# Mutations in a minibinder for an SMI1/KNR4 family protein

The target was an SMI1/KNR4 family protein from Bacteroidota.

Target sequence: MQALLTDELNQYSTNTVMQLAEDKSSLIWHFRIRNLIAPNSTVFPDLLSFPPVIISFIQKLDSYINLNDNWDSYGAVAPSVISIRNARRFLINNANVSLPYYFISPGVNGEVMIELSKGRKAAEIYFNSDKSTELLLFENNNCLLESNLKDSIKELIKFFND

Starting binder sequence: MPKDISPEVREEIEEVALEMVKRQGVDVSDSELSSIKFDILDQFRDVPGIDDFRPQIMKMLYEIREELKKQ

Computed backbone of the complex, before any changes:
């Protein structure tokens, strides 16, 4: 999963939304142009079919592109384009899975974190600037498992349904 | 994005964070720091805006661990 996501996101990461404003050759640019040109489409039809929490998280992710270094006024590194795009792809690819998404945030070292929460169970997914991913599972605030994103969907579904 | 938590509340969080990391020791892992972050969020759950302070709590924890390693 991580290698496949990395390949797709490397393709997209060279052509982020910010880069698409300045570069018209990418696949992401084609998606943006197509959505803008389709006049009977209300606004991004693919996003309107997603659960509301997914739409909300994607909107927050897209806003992270505008953050600069020191965005927290305490020296935080700007979220990396790679981290933003990996998190965005994760949300899109898994929009059909009912997961208890709770919070999304940039980290202080260029990563993006997605937090899930249900009762006494929580999970964190880290999308790091070096393209690595981490999954942490918690119960009663104690870490039960550390793994990579490759297994995250199966582990997340099992964890929150047990 | 993170907004201002009052300096007084920030100092309280820093004191709790220091005590919790000291209890774990200098070899505390990143995942254990995340556990401490969750405990801090629980303790300060009534503070407005605390949810947006997650990155700053993690930064405090990382800095405390690094500082303790120098001792």
């Amino acid at each position: 999963m991580q290698a496949l996501l990395t390949d797709e996101l490397n393709q997209y990461s060279t052509n982020t939304v910010m880069q698409l404003a300045e570069d018209k050759s990418s696949l992401i640019w084609h998606f943006r142009i197509r959505n803008l040109i389709a006049p009977n489409s209300t606004v991004f039809p693919d996003l309107l079919s997603f659960p509301p929490v997914i739409i909300s998280f994607i909107q927050k992710l897209d806003s992270y592109i505008n953050l600069n270094d020191n965005w927290d006024s305490y020296g935080a590194v700007a979220p990396s384009v790679i981290s933003i795009r990996n998190a965005r792809r994760f949300l899109i690819n898994n929009a059909n899975v009912s997961l208890p998404y709770y919070f999304i945030s940039p980290g202080v070292n260029g990563e993006v974190m997605i937090e899930l929460s249900k009762g006494r169970k929580a999970a964190e997914i880290y999308f790091n600037s070096d393209k690595s991913t981490e999954l942490l599972l918690f119960e009663n605030n104690n870490c039960l498992l550390e793994s990579n994103l490759k297994d995250s969907i199966k582990e997340l579904i099992k964890f929150f349904n047990d | 994005m993170p907004k201002d938590i009052s300096p007084e509340v920030r100092e309280e969080i820093e004191e709790v964070a220091l005590e919790m990391v000291k209890r774990q020791g200098v070899d505390v892992s990143d995942s254990e720091l995340s556990s401490i972050k969750f405990d801090i969020l629980d303790q300060f759950r009534d503070v407005p805006g605390i949810d947006d302070f997650r990155p700053q709590i993690m930064k405090m924890l990382y800095e405390i661990r690094e500082e303790l390693k120098k001792q």

None of these binders was made or assayed; all structures and binding effects are predictions.

## Lysine in place of Glu11, glycine in place of Lys59

The first candidate scored above the starting design. Position 11 made no lasting target contact with either side chain. Lys59 had hydrogen-bonded to the backbone of target Tyr74 and rested against target Val108, whereas glycine only grazed Val108. Binder Asp51 gained packing against target Tyr102, but the contacts did not clearly explain the improvement. Both mutations were carried forward.

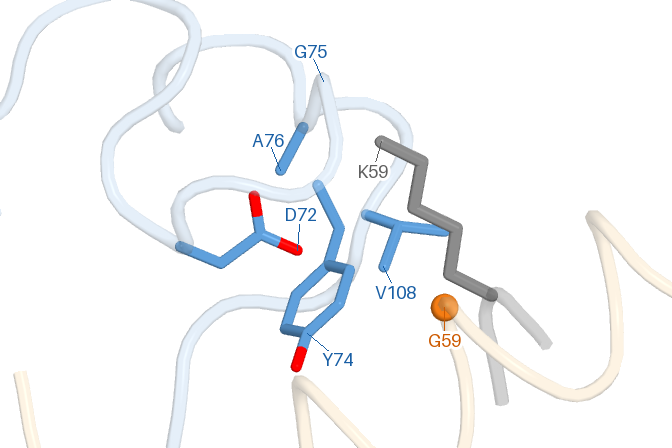
Glycine (orange) in place of Lys59 (gray), with target residues including Tyr74 and Val108 in blue. These views use one predicted model apiece and draw its polar contacts as dashes; a bond that most other predictions lack is treated as absent in the text.

## Isoleucine in place of Pro55

This mutation was predicted to destabilize the complex greatly and was dropped. Pro55, in the binder's third helix, had lain against target Trp71; with isoleucine, the binder could not be placed reliably. Proline's compact ring may fit the indole better than a branched side chain does.

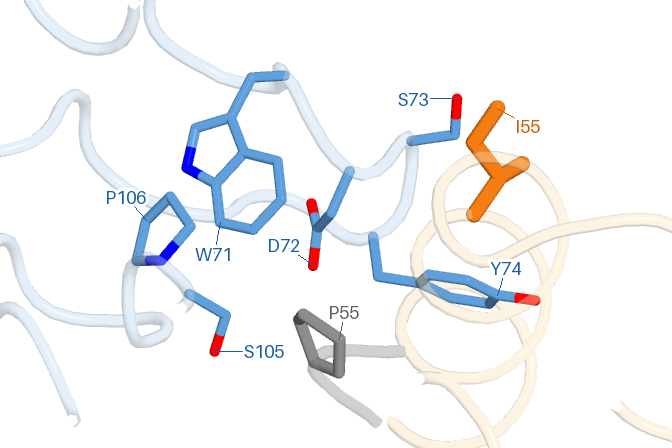
Isoleucine in place of Pro55, overlaid on the earlier pose near target Trp71 and Ser105.

## Phenylalanine in place of Met1, asparagine in place of Asp39

These mutations were expected to help, and both entered the running best. In the binder's N-terminal loop, Met1 had touched only target Trp71, while phenylalanine also reached Tyr64, Leu67 and Pro106, a hydrophobic patch suited to an aromatic ring. Position 39 kept its hydrogen bond to target Asn141. The broader packing was a plausible cause, although neither mutation was tried alone.

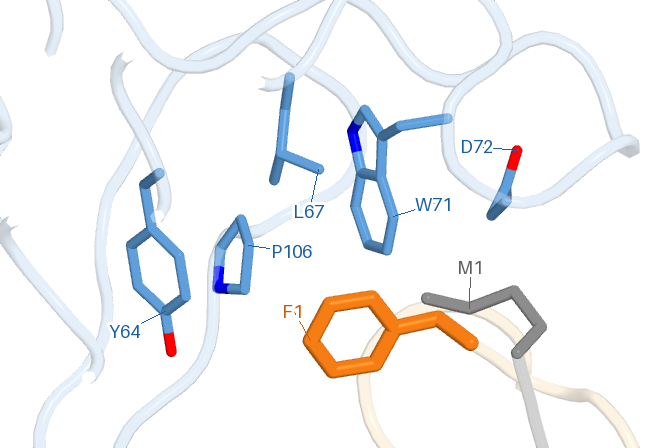
Phenylalanine in place of Met1, with target Tyr64, Leu67, Trp71 and Pro106.

## Glutamate in place of Phe38, leucine in place of Pro55

The candidate scored far below the running best and had no dependable binding mode. Phe38, in the second helix, had covered target Glu115, Ala122, Glu124, Phe138 and Asn141. Glutamate there would probably sacrifice packing and repel both target glutamates. Leucine also removed the proline beside target Trp71, so either mutation could have been responsible.

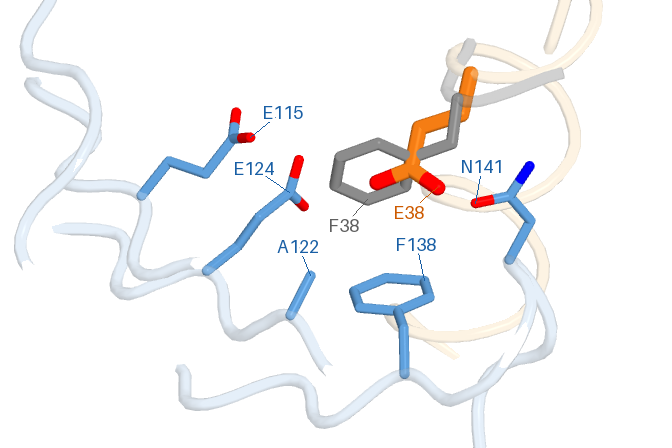
Glutamate in place of Phe38, overlaid on the earlier pose near target Glu115, Glu124 and Phe138.

## Asparagine in place of Lys37

Asparagine here was expected to hurt severely. Lys37 had formed a salt bridge from the second helix to target Glu124, and without it the binder's placement became uncertain. A short, neutral amide presumably lacked both the reach and the charge for this acidic site.

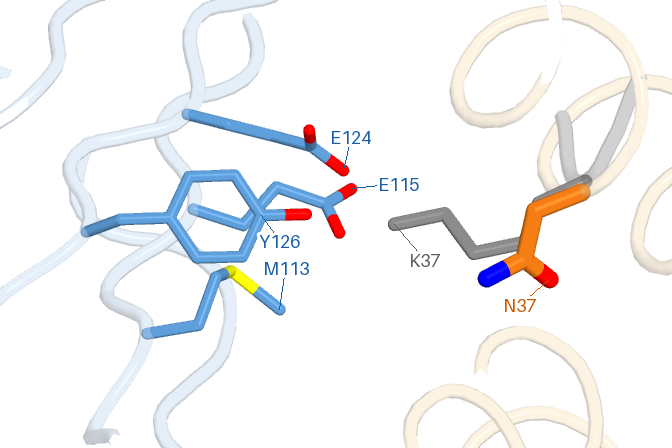
Asparagine in place of Lys37, overlaid on the earlier pose near target Glu115 and Glu124.

## Arginine in place of Lys37

Arginine scored below the running best, though by less than asparagine. It preserved the salt bridge to target Glu124, so the contacts did not account for the decline. The bulkier guanidinium group may have fitted less well than lysine's amine. Lys37 stayed.

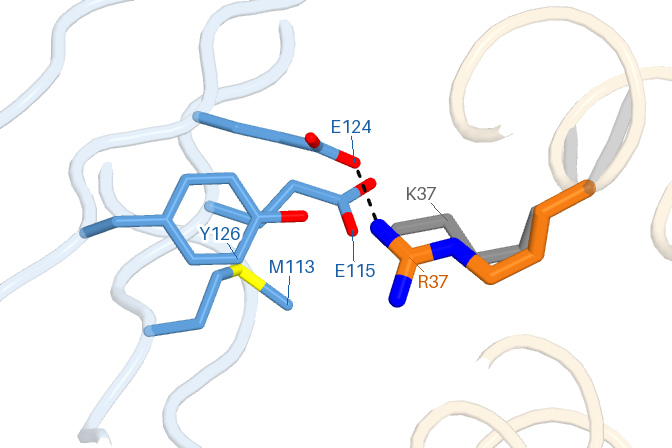
Arginine in place of Lys37, with target Glu115, Glu124 and Tyr126.

## Tyrosine in place of Arg10, aspartate in place of Asn39

This candidate scored about level with the running best and was not adopted. Tyrosine, in the first helix, leaned on target Tyr74 as arginine had, and aspartate retained the hydrogen bond to target Asn141. Binder Gln56 also gained contact with Tyr74. Unless their effects cancelled, both mutations were tolerated, which hinted that Phe1 had mattered more than Asn39 earlier.

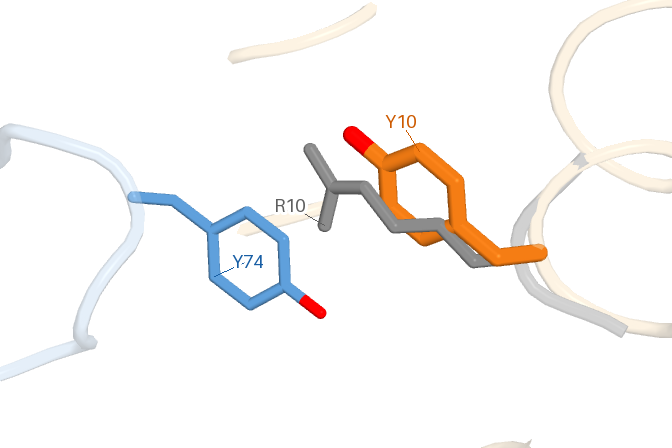
Tyrosine in place of Arg10, beside target Tyr74.

## Tyrosine in place of Arg54

A large destabilization of the complex was predicted for this mutation. Arg54, in the third helix, had lain against target Phe103 and formed a salt bridge with target Glu115. Tyrosine could offer packing but no positive charge, which may explain why no reliable arrangement emerged.

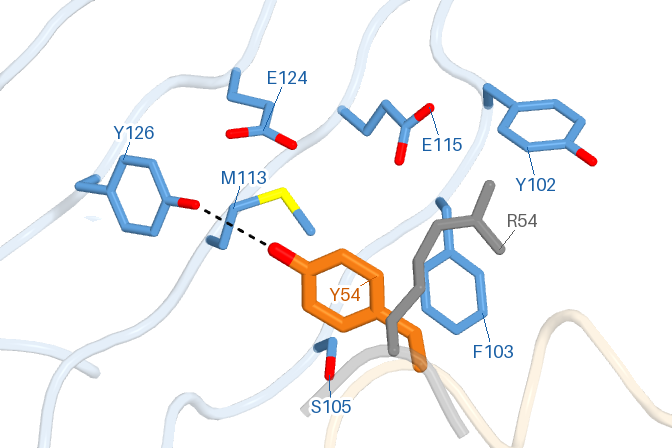
Tyrosine in place of Arg54, with target Tyr102, Phe103 and Glu115.

## Valine in place of both Ser34 and Arg54

The pair scored far below the running best, leaving the binding mode unresolved. Ser34, in the second helix, had hydrogen-bonded to target Glu124 and Tyr126 while touching Phe138. Valine could supply neither those bonds nor the salt bridge from Arg54 to target Glu115, and the two losses could not be separated.

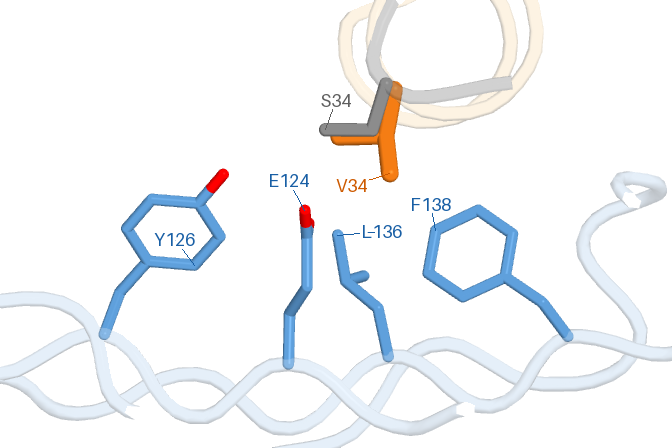
Valine in place of Ser34, overlaid on the earlier pose near target Glu124, Tyr126 and Phe138.

## Histidine in place of Arg54

Histidine was also expected to hurt greatly, and the binder again lacked a trustworthy placement. Being shorter and mostly neutral, histidine was unlikely to pair with target Glu115. Every replacement tried at position 54 was consistent with a need for arginine's length and charge.

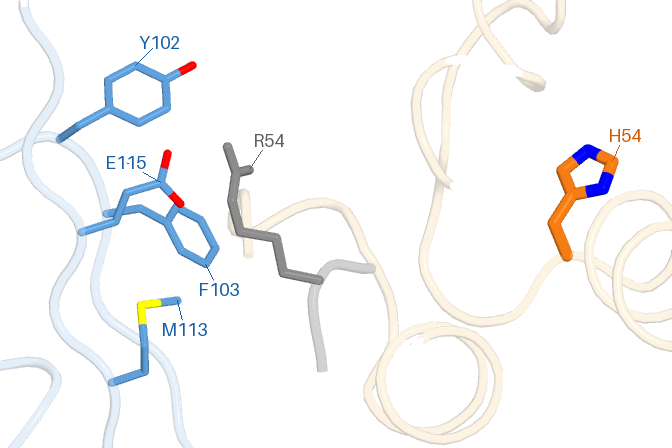
Histidine in place of Arg54, overlaid on the earlier pose near target Phe103 and Glu115.

## Tyrosine in place of Arg10, asparagine in place of Ser34

Together these mutations were predicted to destabilize the complex strongly, and no contacts could be assigned with confidence. Tyrosine at position 10 had earlier appeared tolerable beside target Tyr74, making Asn34 the likelier cause. Although polar, its amide may not have fitted where serine's small hydroxyl bridged target Glu124 and Tyr126.

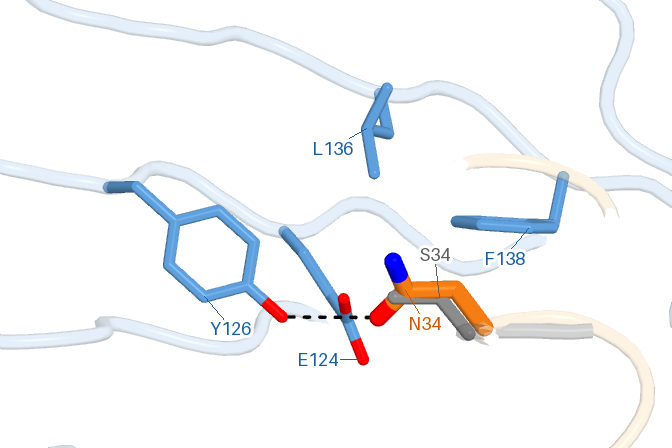
Asparagine in place of Ser34, with target Glu124, Tyr126 and Phe138.

## Glutamine in place of Asn39, valine in place of Asp52

This candidate scored far below the running best. Glutamine touched target Asn141 without hydrogen-bonding to it, and binder Asp42 lost its bond to the same residue. Valine packed against target Phe103, which Asp52 had only brushed. The longer amide may have disturbed the bonding around Asn141, though a cost from valine could not be excluded.

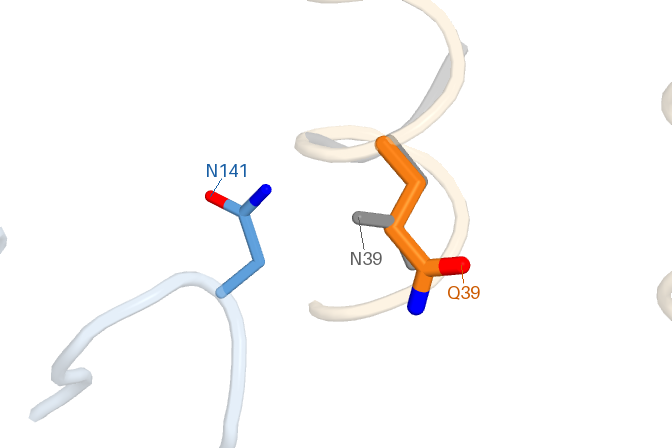
Glutamine in place of Asn39, beside target Asn141.

## Methionine in place of Phe1, histidine in place of Ser34

The combination was expected to hurt badly. Methionine held none of phenylalanine's contacts with target Tyr64, Leu67, Trp71 and Pro106. Histidine kept the hydrogen bonds to target Glu124 and Tyr126 and added packing against Tyr126 and Leu136, while binder Ser31 lost contact with Leu136. Binder Arg10 gained a hydrogen bond to target Tyr74. Lost aromatic packing, crowding at position 34, or both may have outweighed the additions.

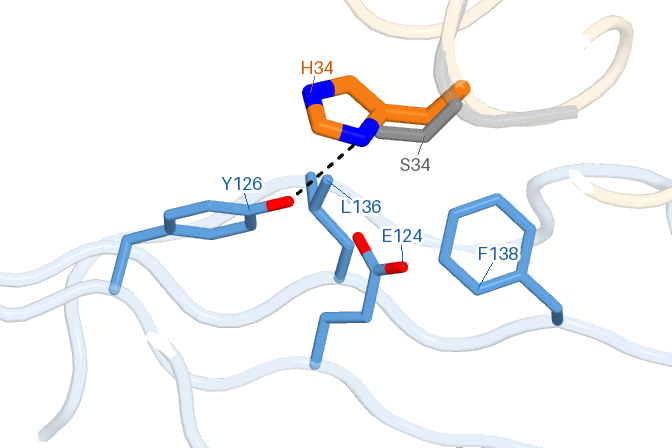
Histidine in place of Ser34, with target Glu124, Tyr126, Leu136 and Phe138.

## Histidine in place of Tyr62

This mutation was predicted to stabilize the complex and joined the running best. Both rings, in the third helix, rested on target Val108, and the differences lay elsewhere. Binder Arg10 and Glu14 gained hydrogen bonds to target Tyr74, and Lys37 added a salt bridge to target Glu115, while Ser35 lost its bond to the backbone of target Cys143. The smaller ring may have let the binder settle more favorably.

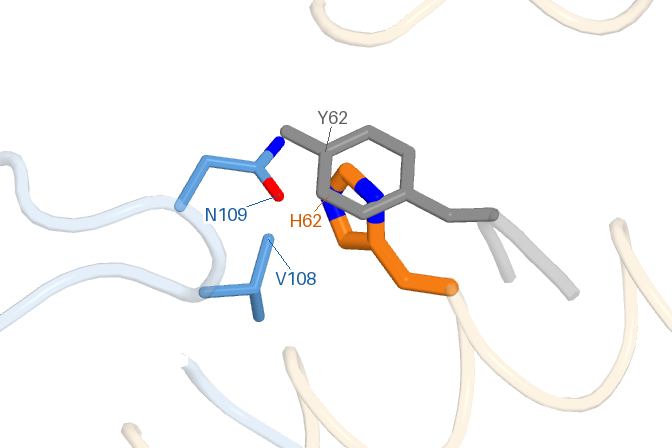
Histidine in place of Tyr62, with target Val108 and Asn109.

## Alanine in place of Lys70

Alanine was expected to make little difference and was not kept. Neither side chain, at the end of the third helix, engaged the target consistently. Binder Arg10 lost its hydrogen bond to target Tyr74, suggesting that this bond contributed little.

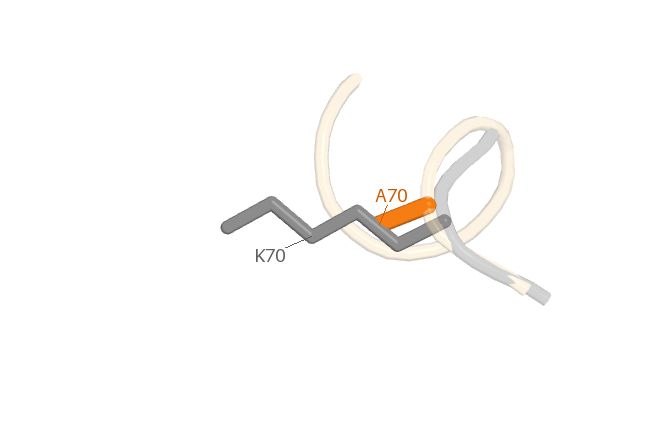
Alanine in place of Lys70, with no target residue near enough to draw.

## Isoleucine in place of Gln56, valine in place of Glu63

The candidate scored far below the running best and sat differently on the target. Gln56 had contacted target Asp72 and Tyr74, and Glu63 had also lain against Tyr74. In the new arrangement, isoleucine had no stable partner and valine only skimmed target Met18. Both are beta-branched and nonpolar, and may have suited neither the third helix nor the partly polar target loop.

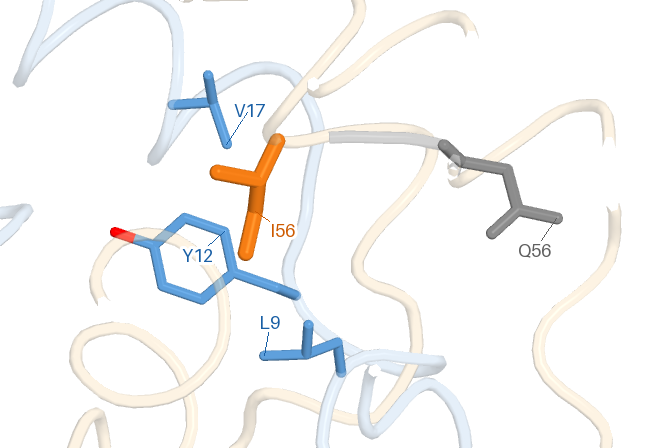
Isoleucine in place of Gln56, with the old binder overlaid on the new pose near target Leu9, Tyr12 and Val17.

## Leucine in place of His62

Leucine was predicted to destabilize the complex, so histidine remained. Packing against target Val108 dwindled to glancing contact with Val108 and Asn109. Binder Glu14 lost its bond to target Tyr74, Lys37 its bridge to target Glu115, and Pro55 its contact with target Phe103, although Ser35 regained its bond to target Cys143. This partly reversed the changes seen with histidine, supporting the idea that position 62 influenced how the whole binder sat.

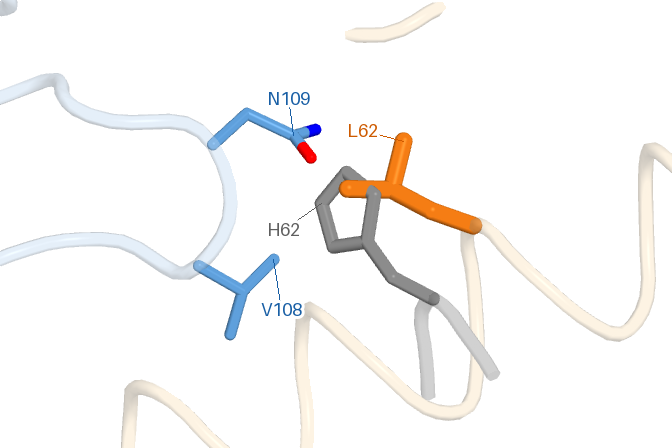
Leucine in place of His62, with target Val108 and Asn109.

## The final design and the target's preferences

The best design combined phenylalanine in place of Met1, lysine in place of Glu11, asparagine in place of Asp39, glycine in place of Lys59 and histidine in place of Tyr62. It scored far above the start, and its interface was predicted with confidence.

Final binder sequence: FPKDISPEVRKEIEEVALEMVKRQGVDVSDSELSSIKFNILDQFRDVPGIDDFRPQIMGMLHEIREELKKQ

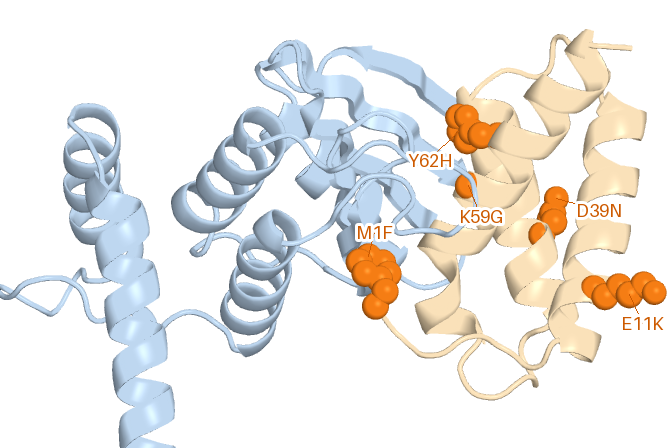
The final complex, with the target pale blue, the binder pale orange and the mutated side chains as orange spheres.

The predictions favored positive charge facing target Glu115 and Glu124, supplied by binder Lys37 and Arg54. Nearby, they favored aromatic Phe38, a small hydroxyl at position 34 for target Glu124 and Tyr126, and asparagine or aspartate at 39 for target Asn141. Around target Trp71, they preferred compact Pro55 and an aromatic residue at position 1; against target Val108, histidine at 62 scored above tyrosine and leucine. The preferences at binder positions 1, 34, 38 and 39 rested on paired mutations and were less certain.

The predictions disfavored neutral residues at binder positions 37 and 54, and candidates with an acid at 38, larger side chains at 34, aliphatic replacements for Pro55, or beta-branched hydrophobic residues at 56 and 63 together.